# Mutating a nanobody against a phage coil-containing protein

A loop tryptophan, with the broadest ring system of any amino acid, stands out in this site on a coil-containing protein from unclassified Queuovirinae. The site also takes in strand and helix residues, and the binder is a 126-residue nanobody.

Target sequence, possibly one domain of the protein: MQPAGFYRDAKHMIPLGEVSHVEFDQRPDYLNHATIVLTTTTWNADLDCYNNAPYLDGAALEDFMAQYQEYVRIRDAFYFSSPEQ

Starting nanobody: QVQLQESGGGLVQAGGSLRLSCAASGSTDNIYRMGWYRQAPGKEREFVAGIKRDGNAGYADSVKGRFTISRDNAKNTVYLQMNSLKPEDTAVYYCAVKVLEDRYYRYRVYYGKQYWGQGTQVTVSS

Backbone model:
């Protein structure tokens, strides 16, 4: 069974299967903040920022990371257990 | 692990040109973006220019038309050609790269991490 998944909270709905990577903020005031970069996310080259990418912090970021890591774990188990078509 | 080595800074008269270089070494296969930032005394570090592996590049408004960023993917080196320099361009210039790293033992969960160079001084006299 392929994992289904969106991360959801009061402000966000993030398709876990479209996540490319997570960029943690490295500035001292923003250490528990991250941008969730999707495969469709575009970079605004002149502003050095992502267009419309989710930006999570605190408990939301922790919850997202737990769900995304579990999504990846299940996806990997599905791949190894599925016969090639 | 990425190491960055900057070069090309120095003293130049207004209207002059300099070319900065930054060579990346180490685990460079997953560099997805390279760029330049600068910090003048008493000011916050600001973006100057950035470039993706495919050549898509961007510039801060203050340098558009005067600075050109480019990269050599085979050498993992980024360049900043700075023309028509002004005293306001005086700053320490920092190279930065973003690298995809697997934070877990499996290659399925990627994180973007930014590495910084130590900086090179550019001084533009009037």
């Amino acid at each position: 069974m392929q994992p289904a998944g969106f991360y959801r909270d009061a402000k966000h709905m993030i398709p876990l299967g479209e996540v490319s990577h997570v960029e943690f903020d490295q500035r001292p005031d923003y250490l528990n903040h991250a941008t969730i970069v999707l495969t469709t996310t575009t970079w605004n080259a002149d502003l050095d920022c992502y267009n419309n990418a989710p930006y999570l912090d605190g408990a939301a970021l922790e919850d997202f990371m737990a769900q995304y890591q579990e999504y990846v774990r299940i996806r990997d188990a599905f791949y190894f257990s599925s016969p090639e078509q | 692990q990425v190491q960055l080595q900057e070069s090309g800074g120095g003293l130049v008269q207004a209207g002059g040109s300099l070319r900065l270089s930054c060579a990346a070494s180490g685990s460079t296969d997953n560099i997805y973006r390279m760029g330049w930032y600068r910090q003048a005394p008493g000011k916050e570090r600001e973006f100057v220019a950035g470039i993706k592996r495919d050549g898509n590049a961007g510039y801060a408004d203050s340098v558009k038309g005067r600075f050109t960023i480019s990269r050599d993917n085979a050498k993992n080196t980024v360049y900043l050609q700075m023309n028509s320099l002004k005293p306001e361009d005086t700053a320490v210039y920092y190279c930065a790269v973003k690298v995809l790293e697997d934070r877990y033992y499996r290659y399925r969960v990627y994180y973007g991490k930014q590495y910084w160079g130590q900086g090179t001084q550019v001084t533009v006299s009037s």

Numbering runs sequentially along each chain rather than by an antibody scheme. Every structure and binding verdict here is computed, not measured. Each design is made from the running best, initially the starting nanobody, and compared with it.

## Design 1

Q: Is the Y104W variant a stronger binder?

A: Yes, it is predicted to be stronger, and it becomes the running best. In CDR3, Tyr104 lies against the target's helical Gln69 and hydrogen-bonds to it. Trp104 instead rests on the target's strand residue Phe24, while binder Val109 loses contact with target Val72. Trading a polar partner for an aromatic one may account for the gain.

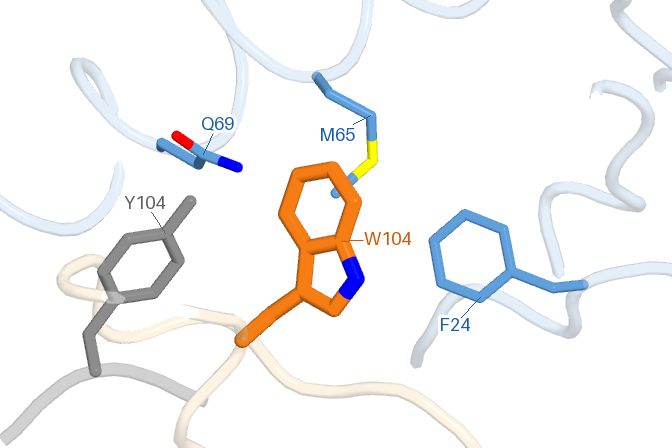
Y104W near target Phe24, Met65 and Gln69, with the old binder laid onto the new pose (old side chain gray, new one orange, target residues blue). Dashes in these pictures mark polar contacts in a single prediction; the text counts only contacts that most of the models share.

## Design 2

Q: How does K52N/L100I look for binding?

A: Promising: predicted binding improves, and both mutations are carried forward. Asn52 in CDR2 meets the target's Trp43 as lysine did, and Ile100 in CDR3 covers the target's His21 as leucine did. Elsewhere, binder Arg106 gains a salt bridge to target Glu62. With their partners unchanged and both mutations made together, neither can be given the credit.

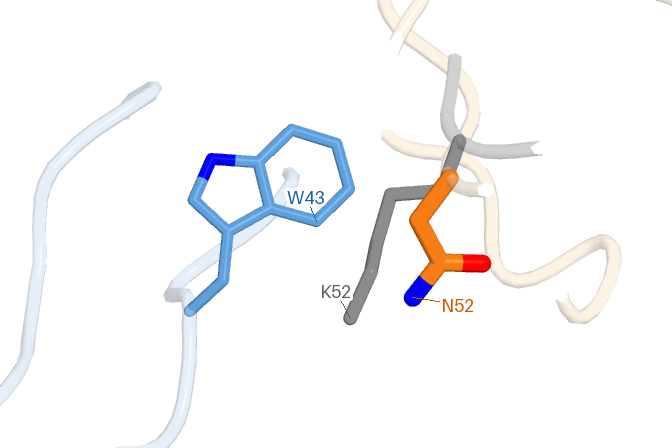
K52N beside target Trp43.

## Design 3

Q: Is V109G harmful or helpful?

A: Helpful, according to the prediction, so this is the new running best. Val109 in CDR3 sits against the target's helical Met65, Tyr68 and Gln69, whereas Gly109 only grazes Tyr68 and Val72. Its neighbours gain: binder Tyr110 forms a backbone hydrogen bond to target Tyr68, and binder Tyr111 settles against target Met65 and Tyr68, though the Arg106 salt bridge disappears. Removing the branched side chain probably lets the loop fit the helix more closely.

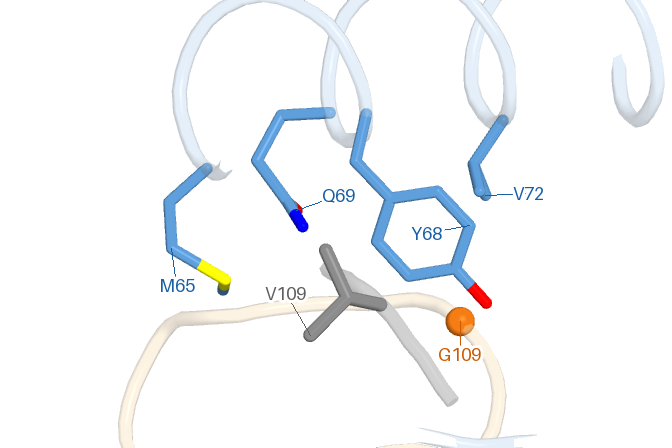
V109G with target Met65, Tyr68, Gln69 and Val72.

## Design 4

Q: Does W104Y give this binder better affinity for the target than the running best has?

A: No, predicted affinity is about equal, and Trp104 stays. The restored tyrosine now lies on the target's Phe24, just as tryptophan does, rather than returning to Gln69. With the other mutations in place, either ring appears to serve, which suggests that reaching Phe24 matters more than ring size.

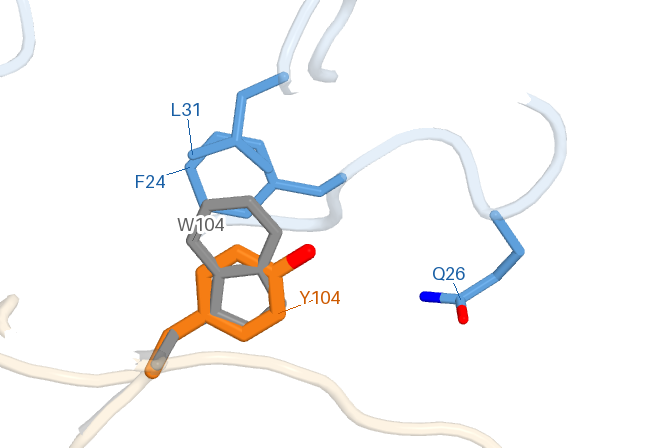
W104Y with target Phe24, Gln26 and Leu31.

## Design 5

Q: I100M: keep or toss, binding-wise?

A: Either, since predicted binding is essentially unaffected; the running best retains Ile100. Methionine takes over isoleucine's contact with the target's His21, with small shifts elsewhere in the interface. Covering this histidine seems to suit a flexible nonpolar chain as well as a branched one.

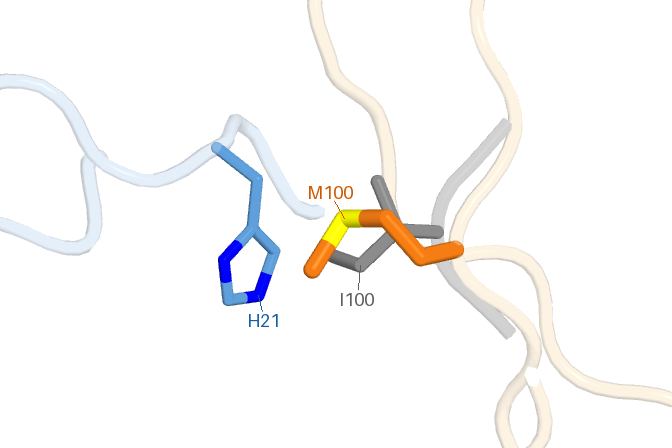
I100M beside target His21.

## Design 6

Q: Does the I100P/Y110F variant outperform the running best at binding?

A: No, it is predicted to underperform badly and is dropped. In the running best, Ile100 covers the target's His21, while Tyr110 lies against target His21 and Arg75 and makes backbone hydrogen bonds with Val22 and Tyr68. The variant cannot be placed reliably, so its contacts are unknown. Proline may distort CDR3, or the lost tyrosine hydroxyl may matter; the pair cannot be separated here.

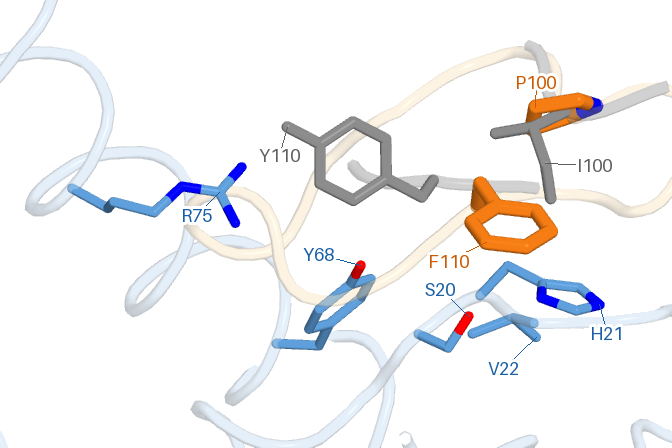
I100P/Y110F laid onto the earlier design's pose, with target Ser20, His21, Val22, Tyr68 and Arg75.

## Design 7

Q: Is the R53I/W104Y variant a stronger binder?

A: No, it is expected to bind about as well, and the running best stands. Position 53 in CDR2 makes no consistent target contact as arginine or isoleucine, and Tyr104 again replaces tryptophan on the target's Phe24. Since W104Y alone is neutral, the charge at 53 appears dispensable.

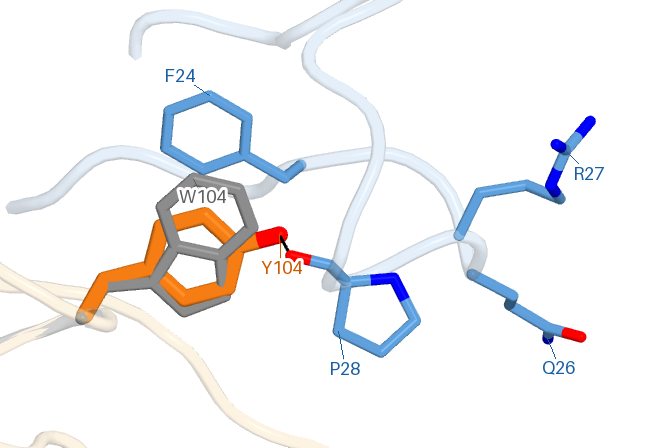
W104Y with target Phe24, Gln26, Arg27 and Pro28.

## Design 8

Q: How does D54E look for binding?

A: Unremarkable, with predicted binding about the same, so Asp54 remains. Neither acid at this CDR2 position holds a lasting contact with the target. Lengthening the side chain while keeping its charge presumably changes little that the target encounters.

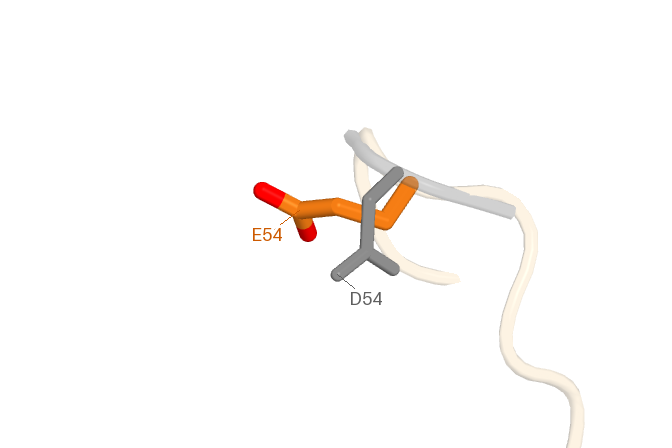
D54E, with no target residue near enough to be drawn.

## Design 9

Q: Is W104Y/Q114D harmful or helpful?

A: Very harmful, by the prediction, and the pair is discarded. Beforehand, Trp104 rests on the target's Phe24, and Gln114 in CDR3 has no regular partner on the target. Afterwards, the model finds no dependable binding position. W104Y is tolerated alone, so suspicion falls on Q114D, alone or in combination. Its negative charge might disturb the loop or be repelled by this acid-bearing site, but the contacts do not tell us.

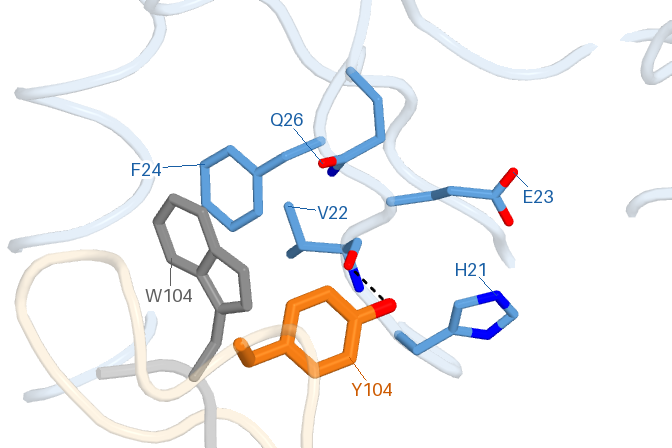
W104Y with target His21, Val22, Glu23, Phe24 and Gln26.

## Design 10

Q: Does Y32L give this binder better affinity for the target than the running best has?

A: No, computed affinity is about equal, and Tyr32 is retained. This CDR1 tyrosine leans on the target's His21 and hydrogen-bonds to both His21 and Glu23. Leucine cannot form those side-chain bonds and only brushes these residues and target Tyr50. However, binder Arg33 gains salt bridges to target Glu23 and Asp48, which may offset the loss.

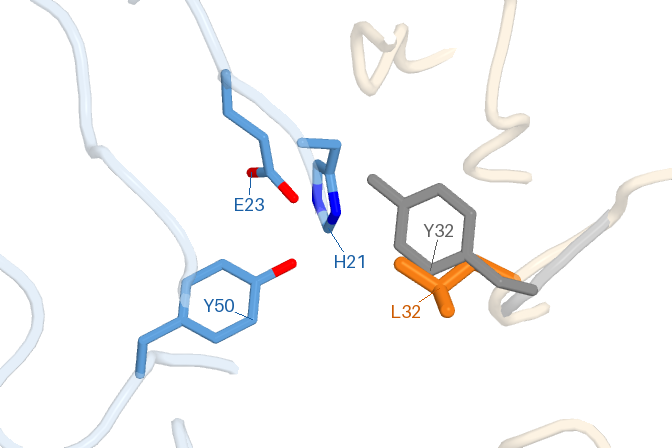
Y32L with target His21, Glu23 and Tyr50.

## Design 11

Q: Y59L: keep or toss, binding-wise?

A: Either; modelled binding hardly moves, and the running best keeps Tyr59. This CDR2 residue hydrogen-bonds to the target's loop residue Asp46 through the backbone, and leucine preserves that bond. A contact that does not use the tyrosine ring is probably why the ring can go.

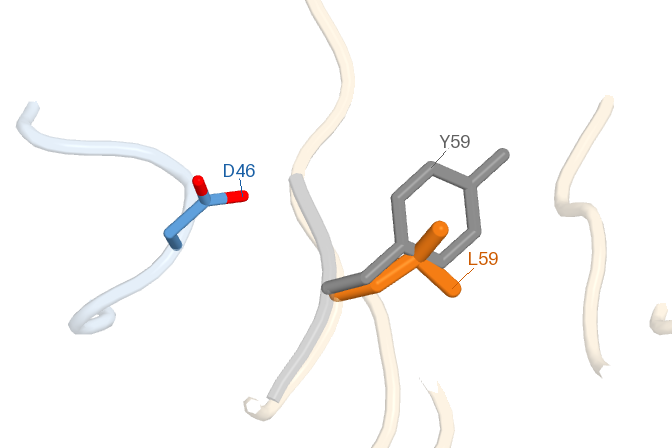
Y59L beside target Asp46.

## Design 12

Q: Does the Y111G variant outperform the running best at binding?

A: No, its predicted binding falls far short, and Tyr111 stays. This CDR3 tyrosine spans the target's strand and helix, nestling against Val22, Phe24, Met65 and Tyr68 and hydrogen-bonding to Gln69. Glycine merely skims target His21 and Val22. Leaving that largely hydrophobic patch uncovered is the likely cost.

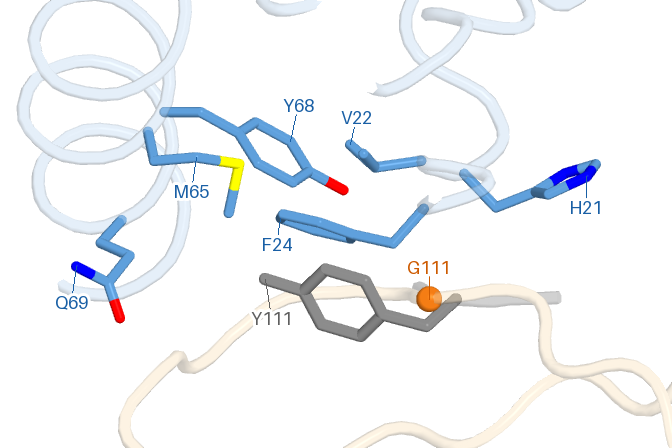
Y111G with target His21, Val22, Phe24, Met65, Tyr68 and Gln69.

## Design 13

Q: Is the N52R/Y111H variant a stronger binder?

A: No, it is predicted to be much weaker and is set aside. Arg52 maintains asparagine's contact with the target's Trp43. His111 keeps only target Phe24 among the tyrosine's partners, losing Val22, Met65, Tyr68 and the bond to Gln69. A smaller, more polar ring plausibly fills the patch poorly, in line with Y111G, although Arg52 may share the blame.

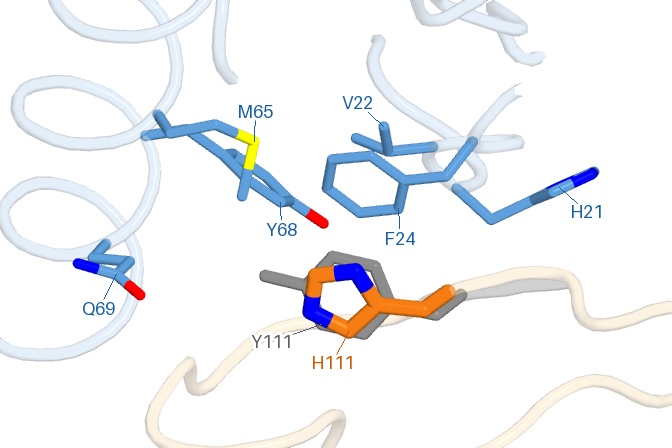
Y111H with target His21, Val22, Phe24, Met65, Tyr68 and Gln69.

## Design 14

Q: How does N56S/G112R look for binding?

A: Poor: predicted binding deteriorates sharply, and neither mutation is kept. Asn56 in CDR2 only just reaches the target's Trp43 and Ala45, while Gly112 in CDR3 pairs backbone to backbone with the target's Val22. The variant has no trustworthy modelled arrangement. Arginine crowding that close approach to the strand is a reasonable guess, but N56S is not tested separately.

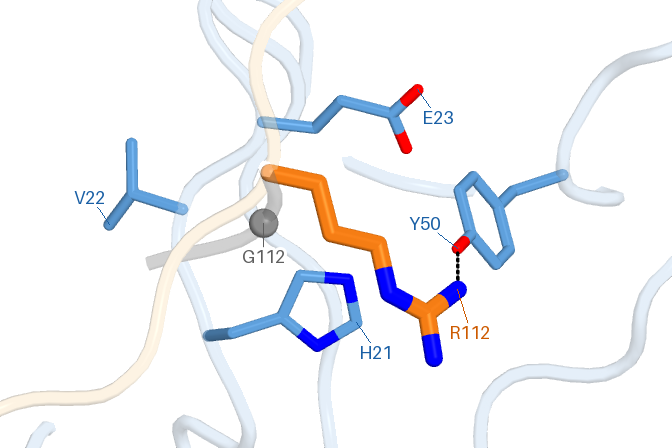
G112R with target His21, Val22, Glu23 and Tyr50.

## Design 15

Q: Is R33E harmful or helpful?

A: Severely harmful in the prediction, so Arg33 remains. This CDR1 arginine lies against the target's Trp43 and Tyr50 and hydrogen-bonds to Tyr50. With glutamate, no convincing complex emerges. Arginine's long, positive side chain suits aromatic rings, whereas glutamate probably gives up that fit and brings a negative charge near the target's Glu23 and Asp48.

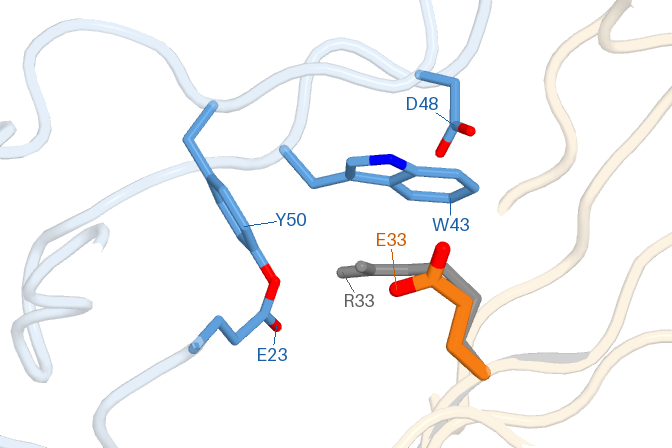
R33E laid onto the earlier design's pose, with target Glu23, Trp43, Asp48 and Tyr50.

## Design 16

Q: Does Y107P/G112D give this binder better affinity for the target than the running best has?

A: No, predicted affinity is far poorer, and the pair is rejected. Tyr107 in CDR3 rests on the target's Met65 and Gln69, but proline scarcely reaches Gln69. Asp112 preserves glycine's backbone bond to target Val22 yet presses against the like-charged target Glu23. Binder Trp104 also leaves target Phe24, and binder Arg108 loses its backbone bond to target Gln69. Charge repulsion, lost helix contact and a stiffened loop could each contribute.

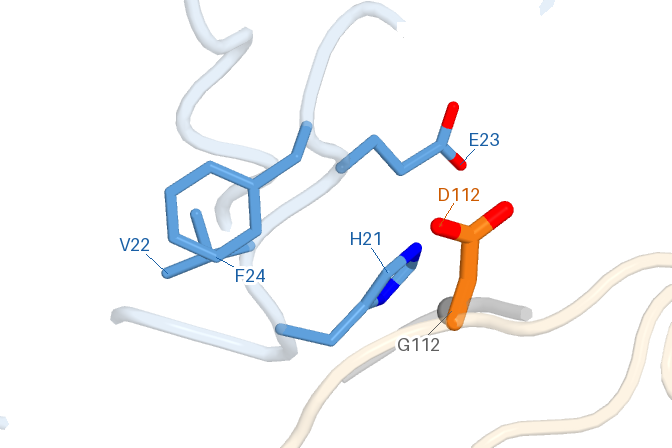
G112D with target His21, Val22, Glu23 and Phe24.

## Design 17

Q: N52S: keep or toss, binding-wise?

A: Either, as predicted binding is much the same; Asn52 stays. Serine touches the target's Trp43 just as asparagine does. Lysine and arginine also reach it, so the contact itself seems to demand no particular side chain.

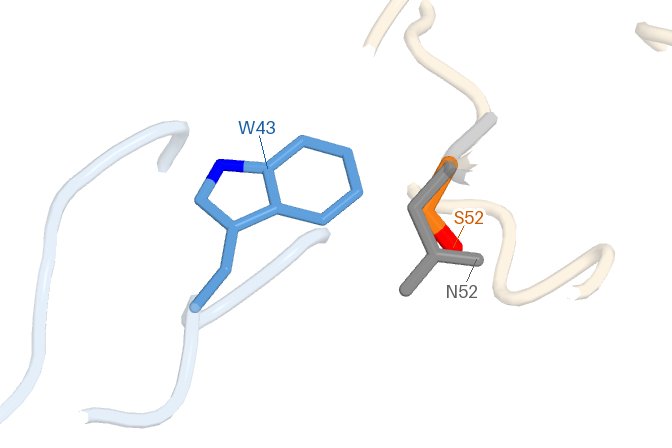
N52S beside target Trp43.

## The resulting binder

The overall best is design 3, which carries K52N/L100I/Y104W/V109G. It is predicted to bind far better than the starting nanobody, and its interface is modelled with confidence.

Final sequence: QVQLQESGGGLVQAGGSLRLSCAASGSTDNIYRMGWYRQAPGKEREFVAGINRDGNAGYADSVKGRFTISRDNAKNTVYLQMNSLKPEDTAVYYCAVKVIEDRWYRYRGYYGKQYWGQGTQVTVSS

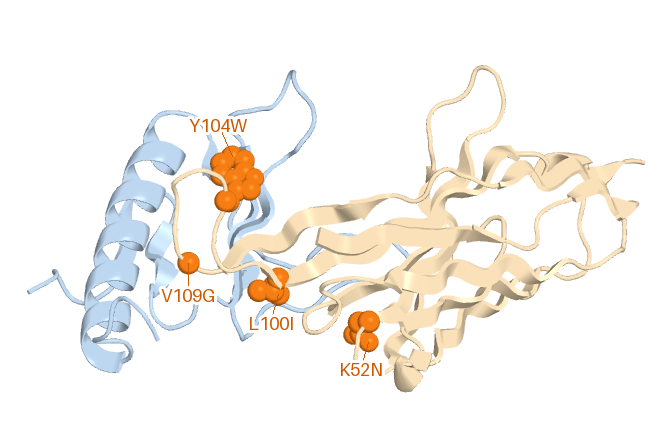
The whole final complex, with the target pale blue, the binder pale orange and side chains that differ from the start as orange spheres.

## What this target wants

The predictions favor a CDR3 that covers the target's strand and helix together. Binder Tyr111 is central, setting a large aromatic side chain against target Val22, Phe24, Met65 and Tyr68. Glycine does better than valine at 109, apparently by making room. Binder Tyr110 and Gly112 pair with the backbone of target Val22, and Tyr107 lies on the helix. Position 104 accepts tryptophan or tyrosine against target Phe24, and position 100 accepts isoleucine or methionine against target His21.

Outside CDR3, the predictions favor Arg33 against the target's Trp43 and Tyr50. The target's acids are met by binder Lys98 at Glu23, Lys64 at Asp46 and Tyr37 at Asp48, though these positions go untested. Binder positions 32, 53, 54 and 59 tolerate the substitutions tried, and 52 takes asparagine or serine.

The clearest things to avoid, by prediction, are stripping the ring from 111 and reversing the charge at 33. Histidine at 111, charged side chains at 112, aspartate at 114 and proline at 100 or 107 are also suspect, though each appears only alongside another mutation.